Student: The target is Stress-response A/B barrel domain-containing protein: MEHVVLFKWKEDASEDAIAAIGAGLIAMRDKIPGVVDLAYGQDFTINRAKGFTHMLIVRLTGRDMLPGYAEHPEHQKVLVKIREIAADIMAMDFESPRFAPSA

The starting minibinder is: GFLTREEAAALSPEEQREYIAEVWNAIGLAFYTSKGGKVSDELLTRVLERALEFNKKNYGNIVALPGESDEEAAKRLLAEFLKEYPELANQ

Co-folded model of the target and the binder:
């Protein structure tokens, strides 16, 4: 399953604080059970992002791992820092589509 | 956000787990903000560990009082938390 998060930072958020959050998010990849892969980055297309500048995508082995991910201490530490400087956060969770051969 | 006492009491066990984690982070955020974000990763880890213990021990009380905003509830709960773990108040 995919856990997708978009970040919009407060106008006064420092670049250093944003960078530290990014480093903390990337570091979660190897620390939280059930994380298959993790991607984090800054949006470069801008025009349709509605002021959100950064995105996190976490692939988990299944939706049964989501509660443990949410409450994991490594996630909670980064979330505290995020919530201090975030103007808005948007999150969506979905099951990954399965690729099937054409019939 | 913070639930009322009645709403928190009505949660299923799975929902209670999620709610405990949400309030847990709210206490951590209130602490972090009270220090102007000048909190080491080590200290933040200790605060979050104790806040989880606090929330499990005090589940019926990790709620908004009538008329409280989420910010008011978080500040009140941080103060109660620090009374129970005073060693963290002076860090």
């Amino acid at each position: 399953m995919e856990h997708v998060v978009l970040f919009k930072w407060k106008e006064d958020a420092s670049e250093d604080a944003i960078a530290a959050i990014g480093a903390g998010l990337i570091a979660m990849r190897d620390k939280i059970p059930g994380v298959v892969d993790l991607a984090y980055g800054q949006d470069f297309t801008i025009n349709r992002a509605k002021g959100f500048t950064h995105m996190l995508i976490v692939r988990l082995t299944g939706r049964d791992m989501l509660p443990g991910y949410a409450e994991h201490p490594e996630h909670q530490k980064v979330l505290v820092k995020i919530r201090e400087i975030a103007a808005d956060i948007m999150a969506m969770d979905f099951e990954s589509p399965r690729f099937a051969p054409s019939a | 956000g913070f639930l009322t006492r009645e709403e928190a009491a009505a949660l299923s066990p799975e929902e209670q787990r999620e709610y405990i984690a949400e309030v847990w982070n709210a206490i951590g955020l209130a602490f972090y903000t009270s220090k102007g974000g000048k909190v080491s990763d080590e200290l933040l880890t200790r605060v979050l560990e104790r806040a989880l213990e606090f929330n499990k021990k005090n589940y019926g009380n990790i709620v908004a009082l009538p008329g409280e905003s989420d910010e008011e509830a978080a500040k009140r709960l941080l103060a109660e938390f620090l009374k129970e773990y005073p060693e963290l108040a002076n860090q």

Every structure and effect discussed here is predicted, and none rests on a binding measurement.

What happens when the binder takes D41W and L48E?

Tutor: Computed binding goes down sharply. Both positions are in the binder's third helix, where Asp41 forms a salt bridge with target Lys81 and Leu48 rests against target Gln76 and Lys77. Losing a charge pair and a nonpolar contact could each hurt, but the design has no reliable placement on the target, so its contacts are unknown. The starting design remains the template.

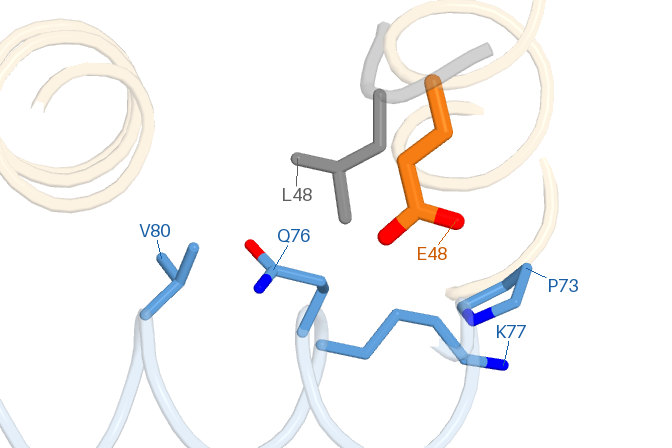
L48E is overlaid on the template's pose, with the old side chain gray, the new one orange, and target Pro73, Gln76, Lys77 and Val80 blue. Throughout, dashed lines are the polar contacts of just the one model drawn; only those that persist from model to model count as bonds in the text.

Student: How about L29M with L48K?

Tutor: The pair is predicted to be very harmful. Leu29, in the binder's second helix, lies against target Arg83 and Glu84. Methionine is also nonpolar but more flexible, while lysine at 48 would bring a positive charge toward target Lys77. Either might matter, and no trustworthy pose emerges to settle it.

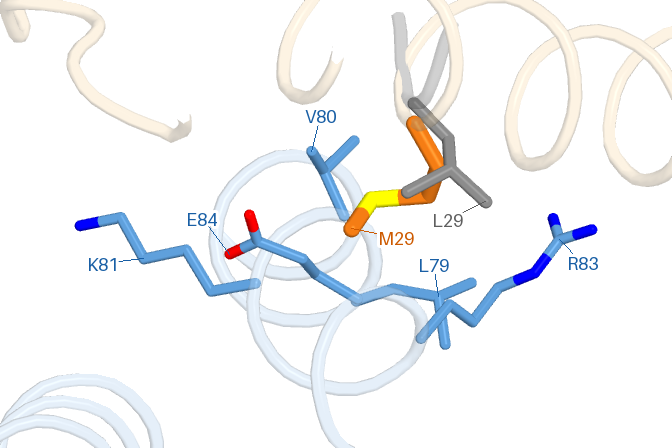
L29M is superimposed on the template's pose near target Leu79, Val80, Lys81, Arg83 and Glu84.

Student: And L48K alongside D41E?

Tutor: This design is predicted to bind far more weakly, and its position is again uncertain. Glutamate keeps the charge of binder Asp41, only on a longer arm. That makes the lost Leu48 a tempting explanation, though neither change appears alone.

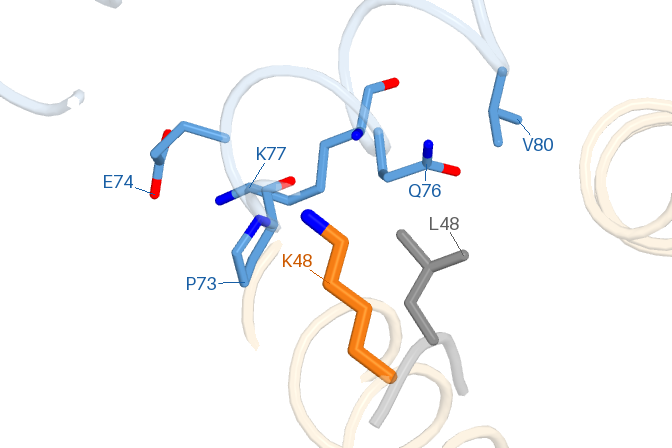
L48K appears on the template's pose with target Pro73, Glu74, Gln76, Lys77 and Val80.

Student: What do Y32F and G36T do?

Tutor: They are predicted to diminish binding greatly. Binder Tyr32, in the second helix, covers target Val80, Lys81 and Glu84, and phenylalanine keeps its ring but drops the hydroxyl. Gly36 sits in a binder loop with no lasting target contact, where threonine might restrict the backbone. With no dependable pose, the cause stays open.

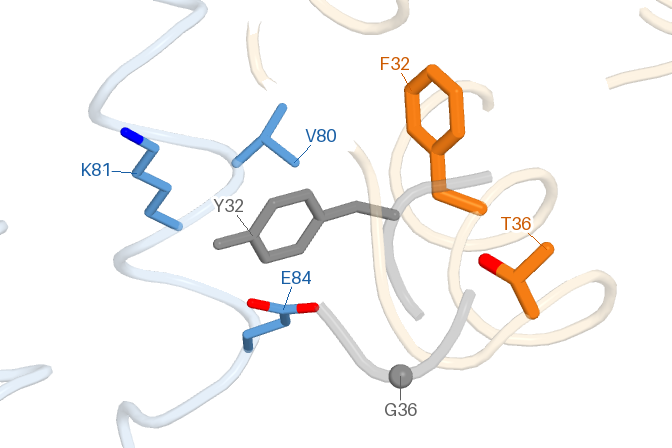
Y32F and G36T are shown with target Val80, Lys81 and Glu84.

Student: Suppose the third helix gets L44H and L48R.

Tutor: Computed binding falls steeply, and the binder cannot be placed with confidence. Its Leu44 normally touches target Lys77 and Val80, so both changes make a nonpolar face more polar. Glutamate, lysine and arginine at 48 all accompany large losses, suggesting that the spot suits a nonpolar side chain, although each comes with another change.

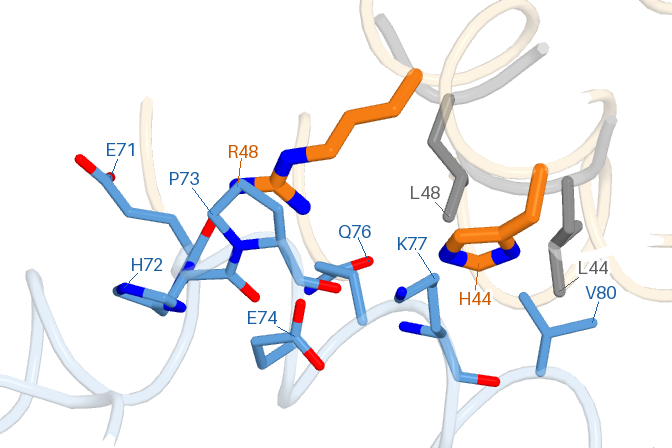
L44H and L48R are overlaid on the template's pose beside target Glu71, His72, Pro73, Glu74, Gln76, Lys77 and Val80.

Student: What about D41Y by itself?

Tutor: That alone is predicted to be very harmful. A bulky, neutral ring replaces the small acid that pairs with target Lys81. The pose is unresolved, so either lost charge or added size could be responsible.

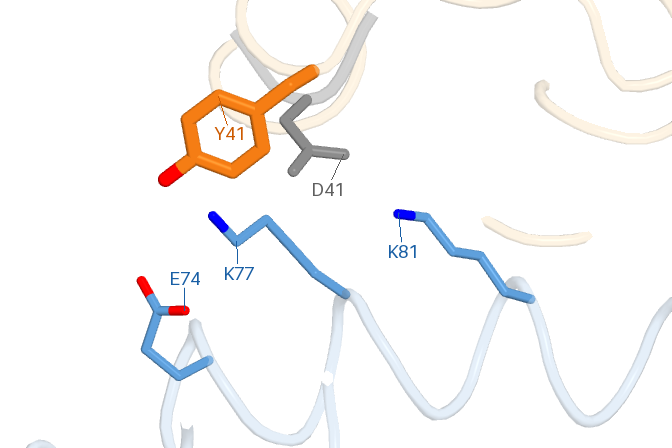
D41Y is set on the template's pose near target Glu74, Lys77 and Lys81.

Student: How does the binder fare with E22K and G28S?

Tutor: It is predicted to bind much more weakly, with no settled pose. In the template's second helix, Glu22 only grazes target Arg83, and Gly28 only grazes target Val80. Such faint contacts do not explain the loss, though lysine might repel the arginine, or serine might crowd a tight gap.

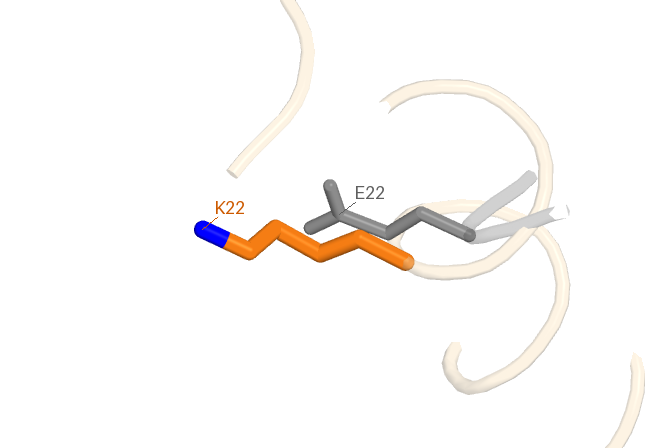
E22K is overlaid on the template's pose, with no target residue near enough to draw.

Student: And E22T with N25Q?

Tutor: Computed binding goes down. Binder Asn25, in the second helix, hydrogen-bonds to target Arg83 and to the backbone and side chain of Gln76, and it touches Leu79. Glutamine carries the same amide farther out, which may spoil that geometry. However, threonine also removes the charge at 22, and the new pose is too uncertain to interpret.

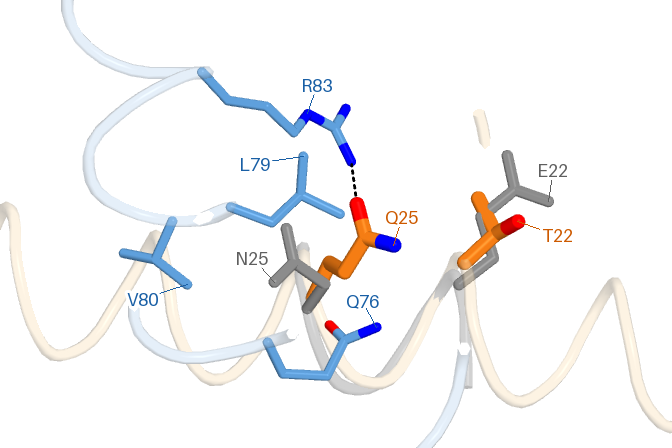
N25Q and E22T are shown with target Gln76, Leu79, Val80 and Arg83.

Student: What does D41S do alone?

Tutor: It is predicted to diminish binding severely, leaving no convincing pose. Serine is small, so bulk cannot be the whole story at binder position 41. Like tyrosine, it lacks the charge that pairs with target Lys81, which suggests that the acid matters in this template.

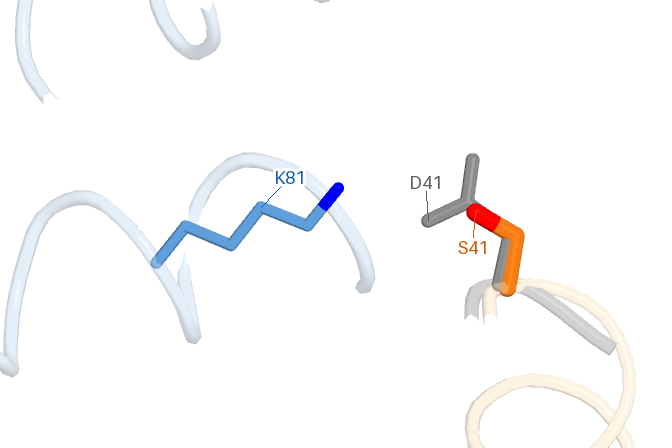
D41S is superimposed on the template's pose beside target Lys81.

Student: Then what about Y32R with D41Q?

Tutor: The design is predicted to bind far more weakly. The binder loses its aromatic cover over target Val80 and its acid beside Lys81, while gaining a positive charge near that lysine. These are plausible costs, but the placement is unreliable. The template is still the starting design.

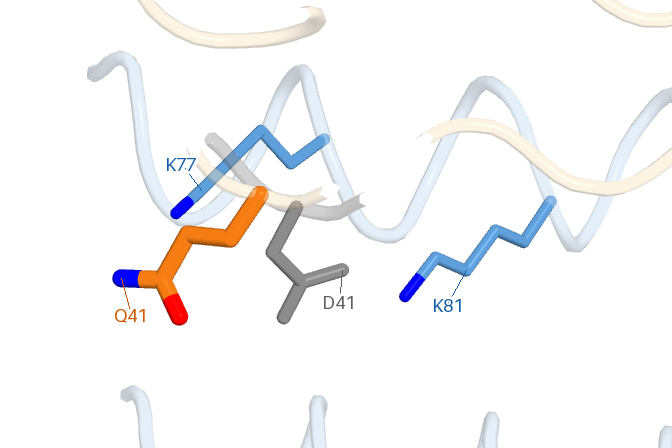
D41Q is placed on the template's pose with target Lys77 and Lys81.

Student: What happens with T33R?

Tutor: Computed binding goes up. Thr33, in the binder's second helix, scarcely reaches target Glu84, whereas the longer arginine lies along it and forms a salt bridge. That gain apparently outweighs the nearby like charge of target Lys10. This design becomes the template.

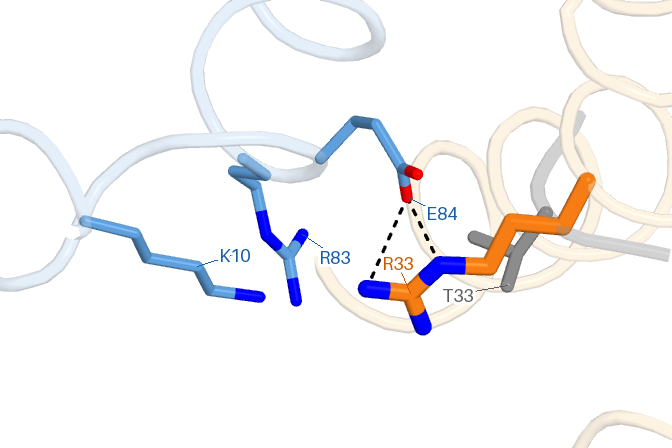
T33R is shown with target Lys10, Arg83 and Glu84.

Student: On that template, what do W24Q and L44F do?

Tutor: Together they are predicted to boost binding greatly. Trp24, in the binder's second helix, leans on target Glu71 and Gln76. Glutamine keeps those contacts and adds hydrogen bonds to the Glu71 backbone and to Gln76, so an amide seems well matched to this polar patch. Phe44 meets target Lys77 and Val80 as leucine does, but with a broader surface. The credit cannot be divided between them.

Elsewhere, the backbones of binder Ala21 and Asn25 gain hydrogen bonds to target Gln76. Binder Tyr32 and Asp41 both lose contact with target Lys81, and Asp41 comes near the like charge of target Glu74, so the Lys81 salt bridge appears dispensable here. Both changes join the template.

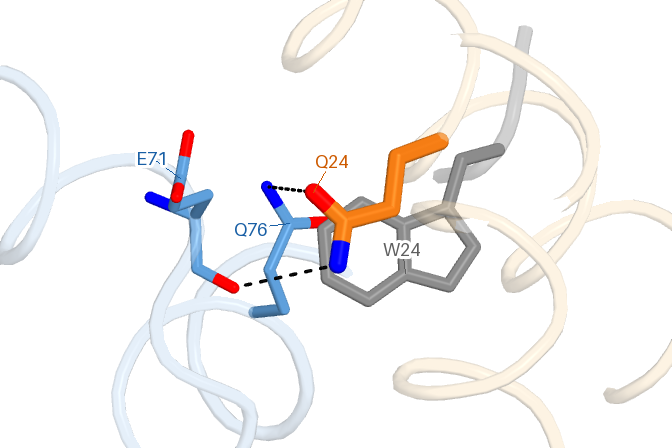
W24Q is shown beside target Glu71 and Gln76.

Student: How about Q24M with R33Q?

Tutor: This design is predicted to bind more weakly. Met24 still touches target Glu71 and Gln76 but loses the hydrogen bonds, and Gln33 merely brushes target Glu84, without a salt bridge. Either loss could contribute, and the template stays as it is.

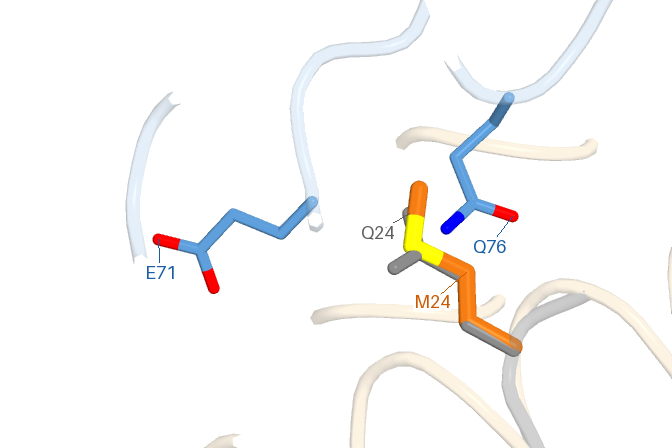
Q24M is drawn with target Glu71 and Gln76.

Student: What is the effect of A21F?

Tutor: Computed binding drops a long way. Ala21, in the binder's second helix, nestles against target Ala70 and Glu71 while its backbone hydrogen-bonds to Gln76. Phenylalanine keeps only the Glu71 contact. Binder Gln24 also loses its hydrogen bonds, and binder Arg17 leaves target Pro67. New contacts from Arg17 to target Glu71 and from binder Tyr32 to target Lys81 do not compensate. The ring is probably too large for this close approach, and it is not kept.

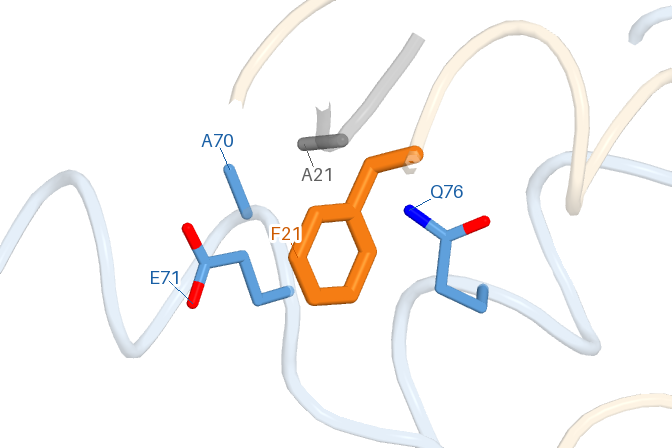
A21F is shown with target Ala70, Glu71 and Gln76.

Student: And A26G with R33T?

Tutor: The pair is predicted to be harmless, with binding about level. Position 26, in the binder's second helix, only skims target Arg83 as either alanine or glycine. Thr33 gives up the salt bridge to target Glu84, so that bridge may matter less in this template, unless glycine offsets its loss. This hints that the earlier drop with Q24M and R33Q owes more to position 24. The template keeps Ala26 and Arg33.

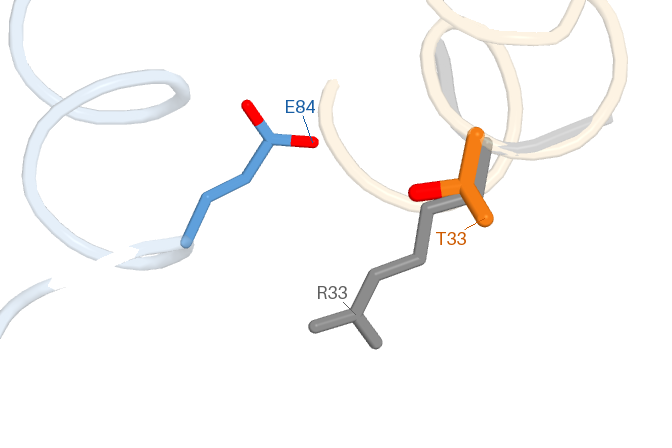
R33T is drawn next to target Glu84.

Student: What comes of A26D and E49M?

Tutor: The design is predicted to bind more tightly. Binder Asp26 turns a marginal contact with target Arg83 into a salt bridge. In the binder's third helix, Met49 touches target Pro73 as Glu49 does, and a nonpolar chain may suit the proline ring better. Neither change is isolated, and both are carried forward.

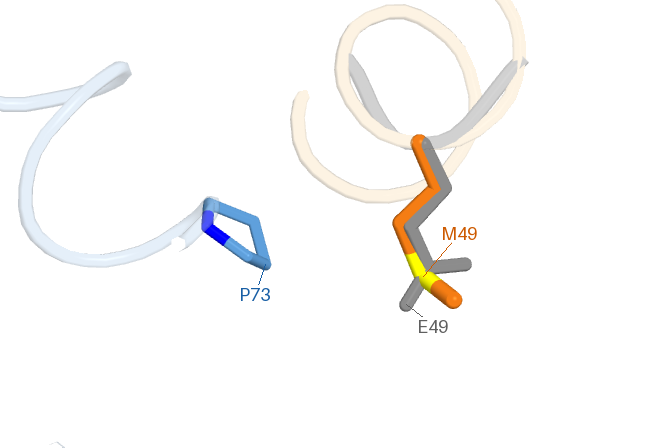
E49M is shown beside target Pro73.

Student: Which design is best overall?

Tutor: That last one, which combines W24Q, A26D, T33R, L44F and E49M. It has a confidently modelled interface and is predicted to bind far more tightly than the starting design.

Its sequence is: GFLTREEAAALSPEEQREYIAEVQNDIGLAFYRSKGGKVSDELFTRVLMRALEFNKKNYGNIVALPGESDEEAAKRLLAEFLKEYPELANQ

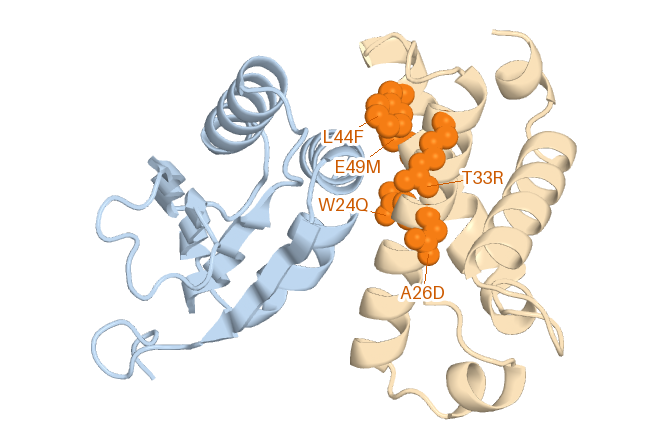
The whole final complex is shown with the target pale blue, the binder pale orange, and side chains that differ from the start as orange spheres.

Student: So what does this target want from a binder?

Tutor: The predictions favor a pair of binder helices laid over the target's helical surface from Arg63 to Glu84. At the center, target Gln76 takes hydrogen bonds from the amides of binder Gln24 and Asn25 and from nearby backbone, with a small alanine at 21 apparently allowing the close fit.

Around that, they favor nonpolar or aromatic binder side chains: Leu29, Tyr32 and Phe44 around target Val80, Leu48 against Gln76 and Lys77, Met49 on Pro73, and Leu52 on Glu71. Opposite charges line the edges, pairing binder Glu14 with target Arg63, Arg17 with Glu71, Asp26 with Arg83, Arg33 with Glu84, and Asp41 with Lys77 in the final model. Of these, Arg33 looks replaceable in the later template.

The clearest things to avoid are a bulky ring at binder position 21 and, at least in the starting design, replacing Asp41. On evidence from paired changes only, the predictions also discourage a charge at 48, histidine at 44, a longer amide at 25, methionine at 24, and replacing Tyr32.